Side-chain substitutions in a nanobody directed at a cupin protein

The target was a cupin domain-containing protein from a Chloroflexota bacterium, and the binder was a nanobody. No experiments were used, so all structures and binding effects are computational predictions.

Target sequence: MAEGELREIAVIKRDQVTQGESSGAMTRLGAISADSVGSEGLFMGVSRLPPGQRSSSHLHTNCESSLYVSAGRGRFLSGPRLDHIAPIEPGDFIFVPPNAPHAVANDGDVDLVLIVARTAQHELVEAYEPVPIG

Starting nanobody: QVQLQESGGGLVQAGGSLRLSCAASGNISSILRMGWYRQAPGKEREFVAGIDDGNTYYADSVKGRFTISRDNAKNTVYLQMNSLKPEDTAVYYCAATGLLGTDPYWGQGTQVTVSS

Predicted complex (target, then binder):
């Protein structure tokens, strides 16, 4: 093995993390990805949800996701009726398994900022219609 | 590291207009988003409007009346406030945040008073 064939450690500076894409009101920025550092499975980025906004109701079919709340307060909605409500605040960790319906809401007055890591470069997202209460 | 200076507040009759300015200086490359908040006497500070690269956001109470904009050459954000109501009376604060949303920078505030 030539010495130059070792994969190098990469540091992504905060000012190198630029606008990635928007999904409804959610801004999503990639920091660690195939495009930035050549990672194969690991993705890590930042999602921002402005005050008074709510994400779409959805699920991911292909990956596990881990979230960390860096700023703001909100609610994580889950269950088939999206009626299981978990308050979230800075310092909290959230695990989202594949095929789990969820949404996140920001009823606060500052951005809700989530650091996101997941086991896939791209989420395969399906919109989810909550089961009606009869 | 980042300093924010508001200006443009004052006394105005209901139905009138004001334009607020917020000039940013210091380590402005660290700013991802700027915005305006307000605090009326005895009330909690509330979000008014925000701007980042490509998007603007508004509280429901000001949509259609207030417009946020940015002049990148001057590192200045503006809040154009039209059709002002007595309920808009507050101290208006400029705020700036970086990527992680922690430790936001705040201006000193500018008073807006809307008389009926």

Residues are numbered sequentially along each chain, rather than by an antibody convention. The starting design laid its third binding loop, CDR3, across the target's strands. Thr97 and the backbones of Gly98 and Leu99 hydrogen-bonded to target Arg48. Leu99 also rested against target Arg14, Val17 and Val46, while Leu100 touched target Ile115 and bonded through its backbone to target Ser70. In CDR1, Leu32 met target Arg48 and Arg33 formed a salt bridge with target Asp111. Framework residues Tyr37 and Phe47, with Tyr57 of CDR2, covered the target loops around Asp109, Pro51 and Pro50, respectively.

1. G54E, T97V and T102N together rendered the binder stickier toward the target in the model. In CDR3, Thr102 had only grazed target Ser70 and Ala71; Asn102 hydrogen-bonded to the serine's side chain and backbone and lay against the alanine. Val97 gave up threonine's bond to target Arg48, and Glu54 in CDR2 gained a faint contact with target Ser22. The pose shifted, taking Leu99 from target Arg14 and Val17 to Leu29. The amide's new bonds plausibly helped, although no substitution was isolated. This variant became the running best.

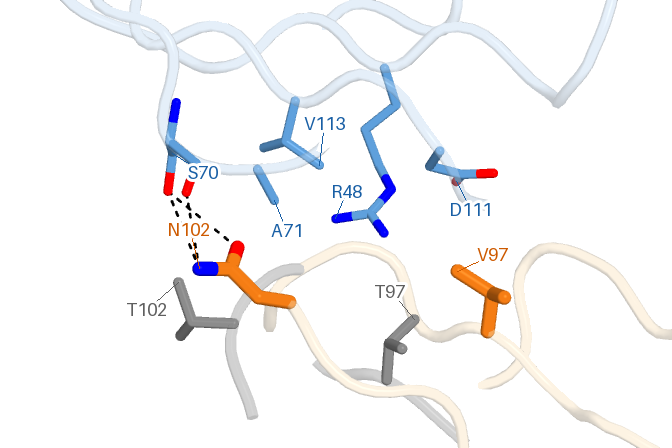
T102N and T97V near target Arg48, Ser70, Ala71 and Asp111, with old side chains gray, new ones orange and target residues blue. Each close-up shows one of several predicted models, with close polar atoms joined by dashes; a bond that most other predictions lack is treated as absent in the text.

2. L99M was predicted to disfavor complex formation. Methionine kept both the contact with target Leu29 and the backbone bond to target Arg48, so the contacts did not explain the loss. The substitution was dropped.

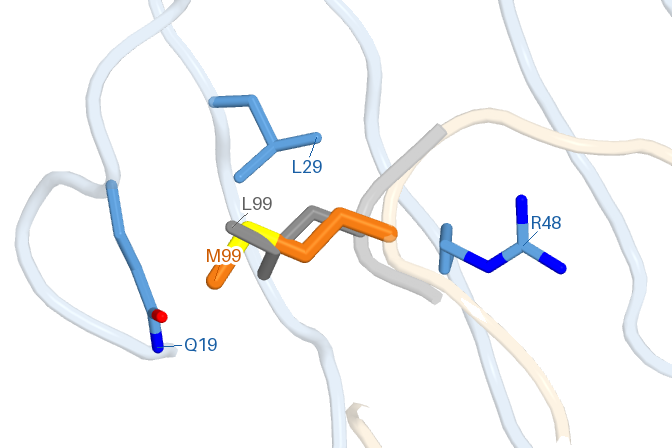
L99M beside target Gln19, Leu29 and Arg48.

3. The L32Y, E54G, L99F variant was expected to bind far worse, and it could not be placed reliably on the target. Leu32 and Leu99 had rested against target Thr27 and Leu29, where aromatic rings may have fitted poorly. Glu54's light touch on target Ser22 was also removed. All three were discarded.

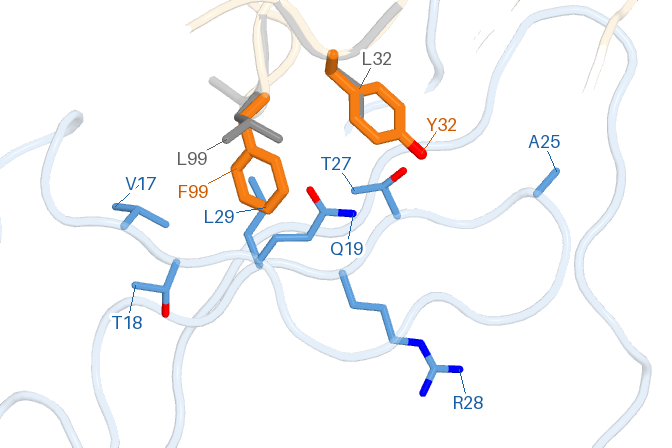
L99F and L32Y, overlaid on the earlier pose, near target Gln19, Thr27 and Leu29.

4. G101Y made the modelled binder less sticky and left its position uncertain. Gly101 in CDR3 had bonded to target Arg48 through its backbone. The loop, as it then stood, may not have accommodated the ring, and the running best kept glycine.

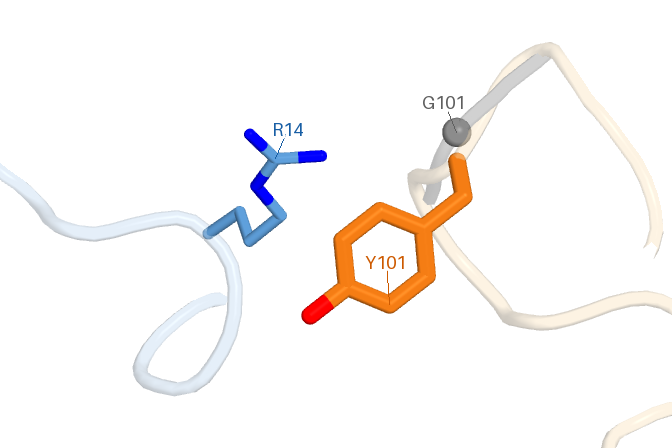
G101Y near target Arg14.

5. N102E was predicted to disfavor complex formation strongly, with no dependable binding geometry. Asn102 had made hydrogen bonds with target Ser70. Glutamate is longer, charged and unable to donate a hydrogen bond from its side chain, any of which could have spoiled that pairing. Asparagine stayed.

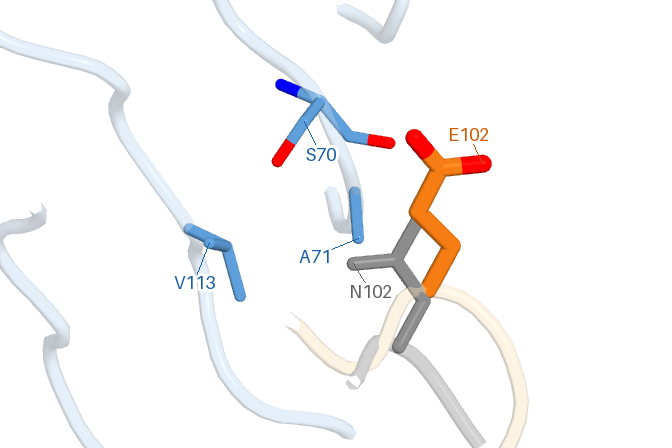
N102E beside target Ser70, Ala71 and Val113.

6. The N55S, G98D, G101W variant bound far worse by prediction and found no convincing placement. Asn55 in CDR2 and Gly98 had only brushed target Gly24 and Arg48, whereas Gly101 had supplied a backbone bond to that arginine. Their effects could not be separated, and none was kept.

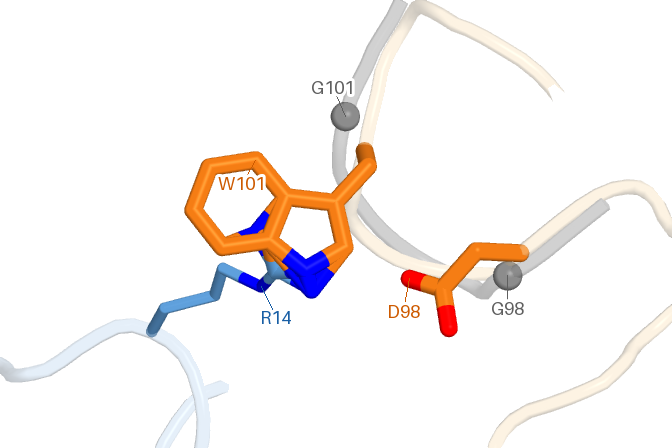
G101W and G98D near target Arg14.

7. Y57T, L100I and G101Q rendered the binder much less sticky in the calculation, which left the complex unresolved. Tyr57 had covered target Pro50 and Gln53, Leu100 had lain among target Arg14, Val17, Leu29 and Val46, and Gly101 had bonded to target Arg48. Losing the broad tyrosine ring was one possible cause. The set was rejected.

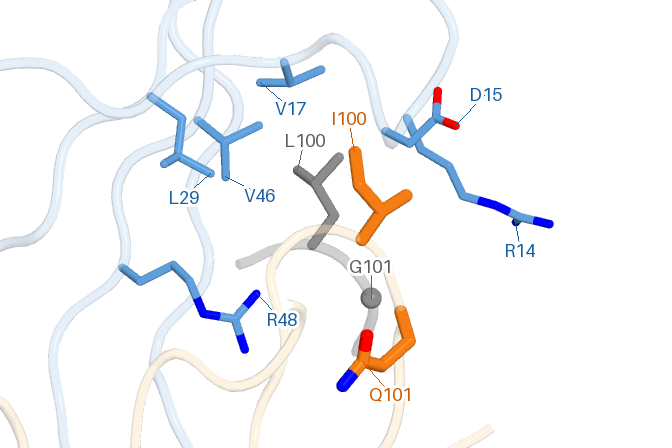
L100I and G101Q, overlaid on the earlier pose, near target Arg14, Val17, Leu29, Val46 and Arg48.

8. G101P was computed to disfavor complex formation sharply, and no trustworthy arrangement emerged. Proline restricts the backbone and lacks an amide hydrogen, so it may have distorted the segment that bonded to target Arg48. It was not retained.

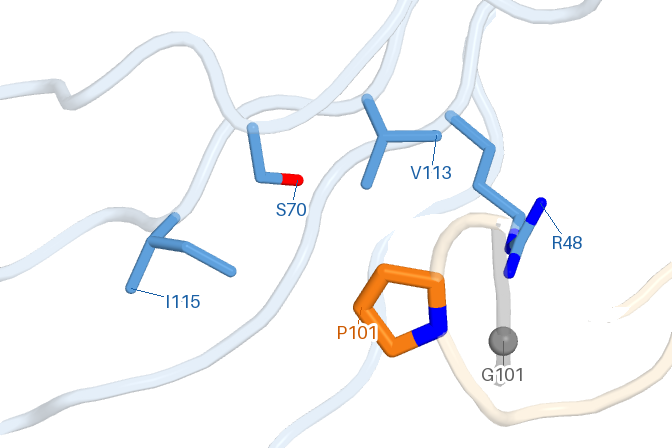
G101P near target Arg48, Ser70, Val113 and Ile115.

9. The L100I variant was predicted to bind about equally well. Isoleucine preserved leucine's contacts with target Arg14, Val17, Leu29 and Val46, suggesting that this largely hydrophobic patch accepted either branching pattern. L100I was therefore unlikely to explain variant 7 alone. The running best kept leucine.

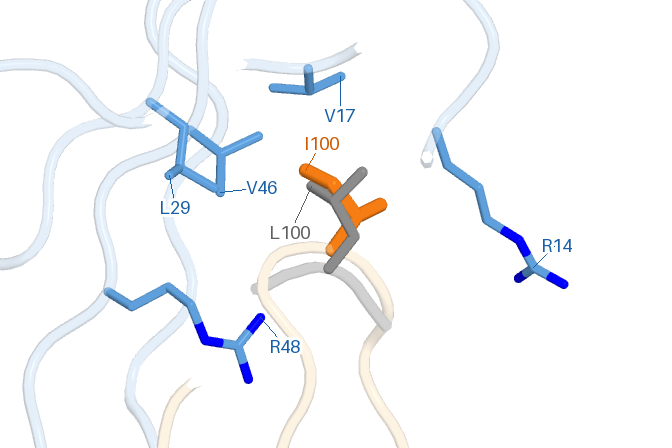
L100I among target Arg14, Val17, Leu29, Val46 and Arg48.

10. L99V left the modelled binder far less sticky, without a settled position. Valine is shorter than leucine and branches nearer the backbone, so it may have fallen short of target Leu29 or disturbed the backbone bond to target Arg48. Leucine remained.

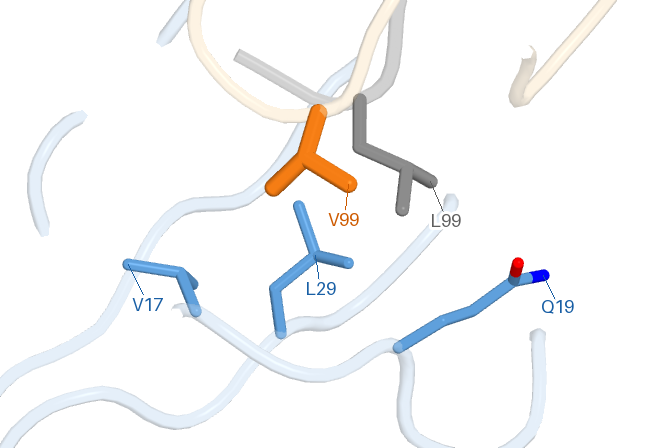
L99V near target Val17, Gln19 and Leu29.

11. G98F was predicted to favor complex formation. Like glycine, Phe98 only skimmed target Arg48, so direct packing did not account for the gain. Elsewhere, binder Arg33 no longer sat close to that arginine, which may have eased repulsion between the positive charges. Replacing glycine might also have steadied CDR3. This variant became the running best.

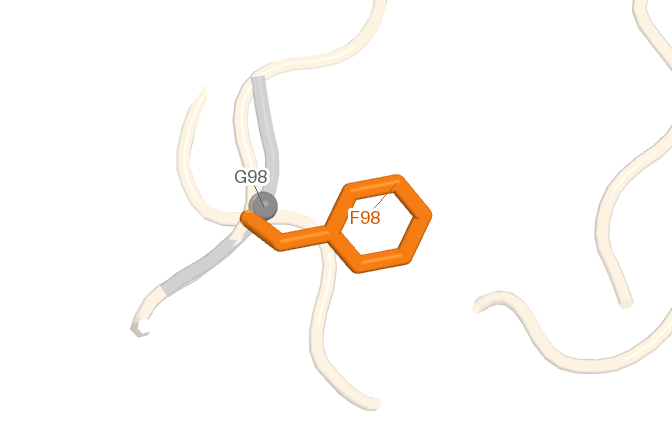
G98F, with no target residue near enough to be drawn.

12. The Y57I, L99M, L100F variant was expected to bind worse. Ile57 kept target Pro50 but lost Gln53. Met99 bonded to target Arg48 through its backbone but lacked leucine's contacts with target Gln19 and Leu29. Phe100 met target Arg14 and Asp15, abandoning Val17, Leu29 and Val46. Poorer hydrophobic coverage probably contributed, and the variant was set aside.

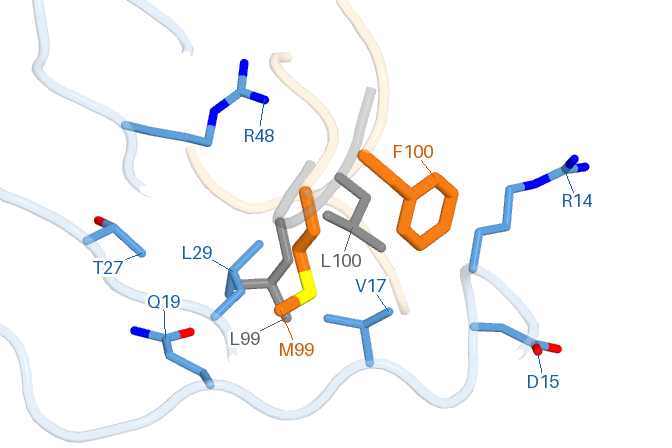
L100F and L99M near target Arg14, Asp15, Val17, Gln19 and Leu29.

13. L32T, L99G and L100R rendered the binder far less sticky in the model, with no credible docking. The three leucines had covered target Thr27, Gln19 and the patch around Leu29. Removing their hydrophobic surface and introducing a positive charge near target Arg14 could both have been costly. None was carried forward.

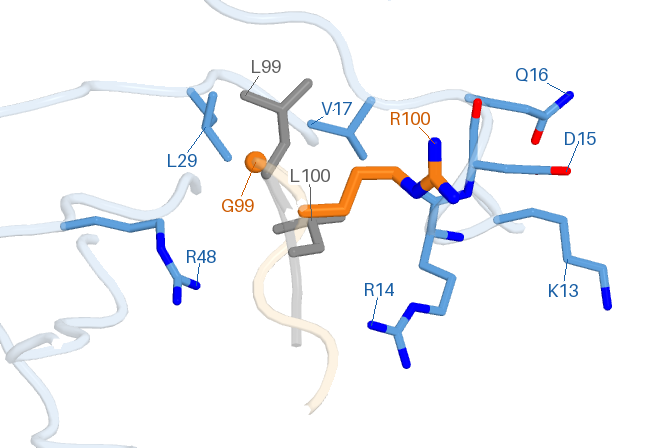
L100R and L99G, overlaid on the earlier pose, near target Arg14, Val17, Leu29 and Arg48.

14. R33F, Y57V and F98T were together predicted to disfavor complex formation heavily, and the binder's placement was doubtful. Phe33 could not reproduce arginine's salt bridge to target Asp111, Val57 offered less surface to target Pro50 and Gln53, and Thr98 replaced the beneficial phenylalanine. Any of these might have mattered, and the running best stood.

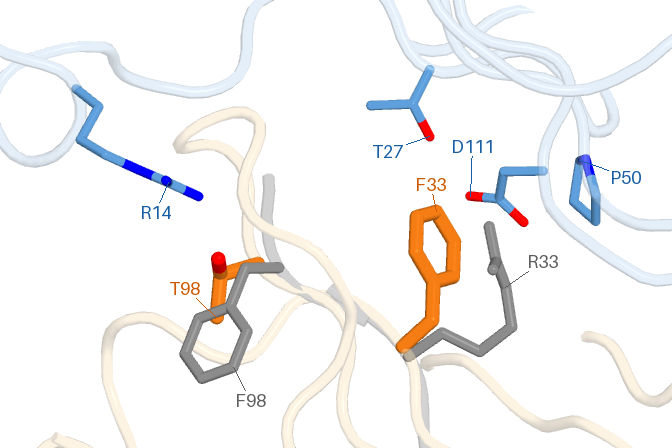
R33F and F98T, overlaid on the earlier pose, near target Thr27, Pro50 and Asp111.

15. The N102R variant was computed to bind far worse and had no well-defined orientation. With both charges now tried here, the site at target Ser70 and Ala71 appeared to prefer asparagine's short, neutral amide to a long, charged side chain. Asn102 was retained.

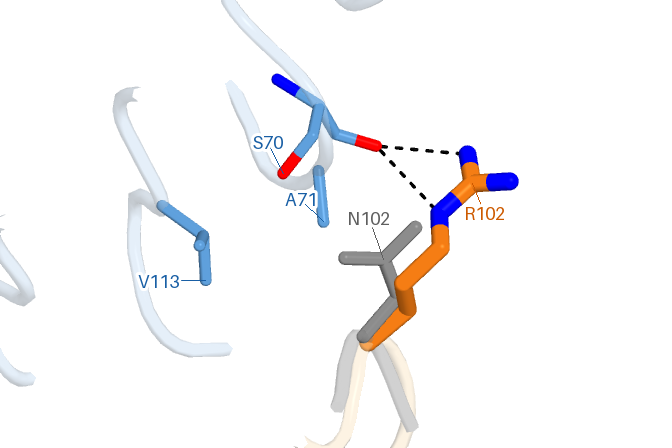
N102R beside target Ser70, Ala71 and Val113.

16. Y57F, V97A and L99M made the binder much less sticky by prediction, yielding no reliable complex. They removed a hydroxyl from the ring against target Pro50 and Gln53, trimmed a residue that grazed target Arg48 and Asp111, and repeated a methionine substitution that had been unfavorable alone. Their shares were unknown, and all were dropped.

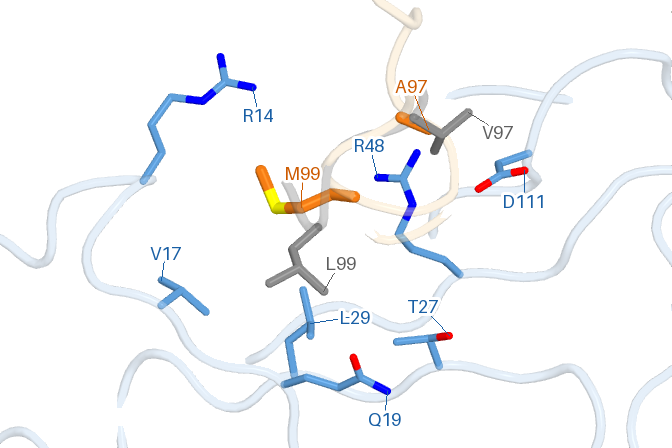
L99M and V97A, overlaid on the earlier pose, near target Gln19, Leu29, Arg48 and Asp111.

17. G101Y was predicted to favor complex formation strongly. Tyr101 kept the backbone bond to target Arg48 and added contacts with target Arg14 and Asp15, polar neighbors suited to a hydroxyl-bearing ring. Binder Ser30 and Leu99 reached target Thr18, and Phe98 gained a backbone bond to target Arg48. The sequence differed from the unfavorable variant 4 only by Phe98, which may have shaped the loop to receive the tyrosine. This variant became the running best.

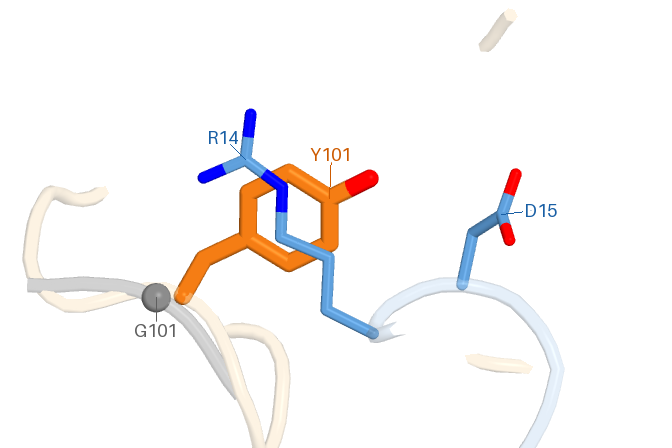
G101Y near target Arg14 and Asp15.

The best design overall carried G54E, T97V, G98F, G101Y and T102N. It was predicted to bind far better than the starting nanobody, although confidence in its interface was only moderate.

Final nanobody: QVQLQESGGGLVQAGGSLRLSCAASGNISSILRMGWYRQAPGKEREFVAGIDDENTYYADSVKGRFTISRDNAKNTVYLQMNSLKPEDTAVYYCAAVFLLYNDPYWGQGTQVTVSS

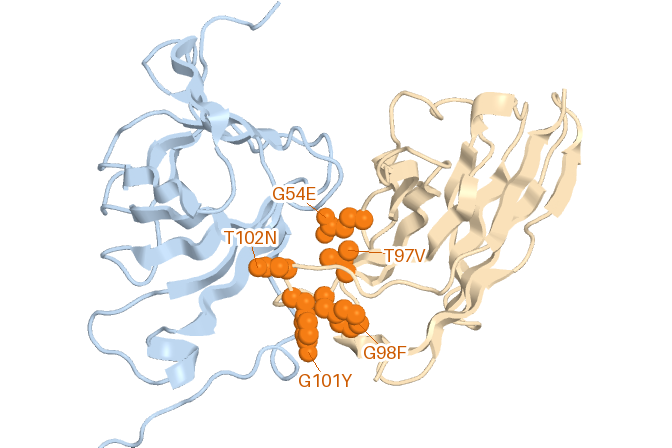
The final complex, with the target pale blue, the binder pale orange and side chains that differ from the start as orange spheres.

The predictions favored a CDR3 whose backbone bonded to target Arg48 at positions 98, 99 and 101. They favored leucine at 99 against target Leu29, leucine or isoleucine at 100 over target Leu29 and Val46, and asparagine at 102 facing target Ser70. Tyrosine at 101, against target Arg14 and Asp15, helped only once Phe98 was present. Outside this loop, binder Arg33 paired with target Asp111, and the rings of Tyr37, Phe47 and Tyr57 covered the target's Asp109 and Pro50–Pro51 loops, although none of these was tested alone. The models argued against methionine or valine at 99, proline at 101, long charged side chains at 102, and stripping several hydrophobic contacts at once.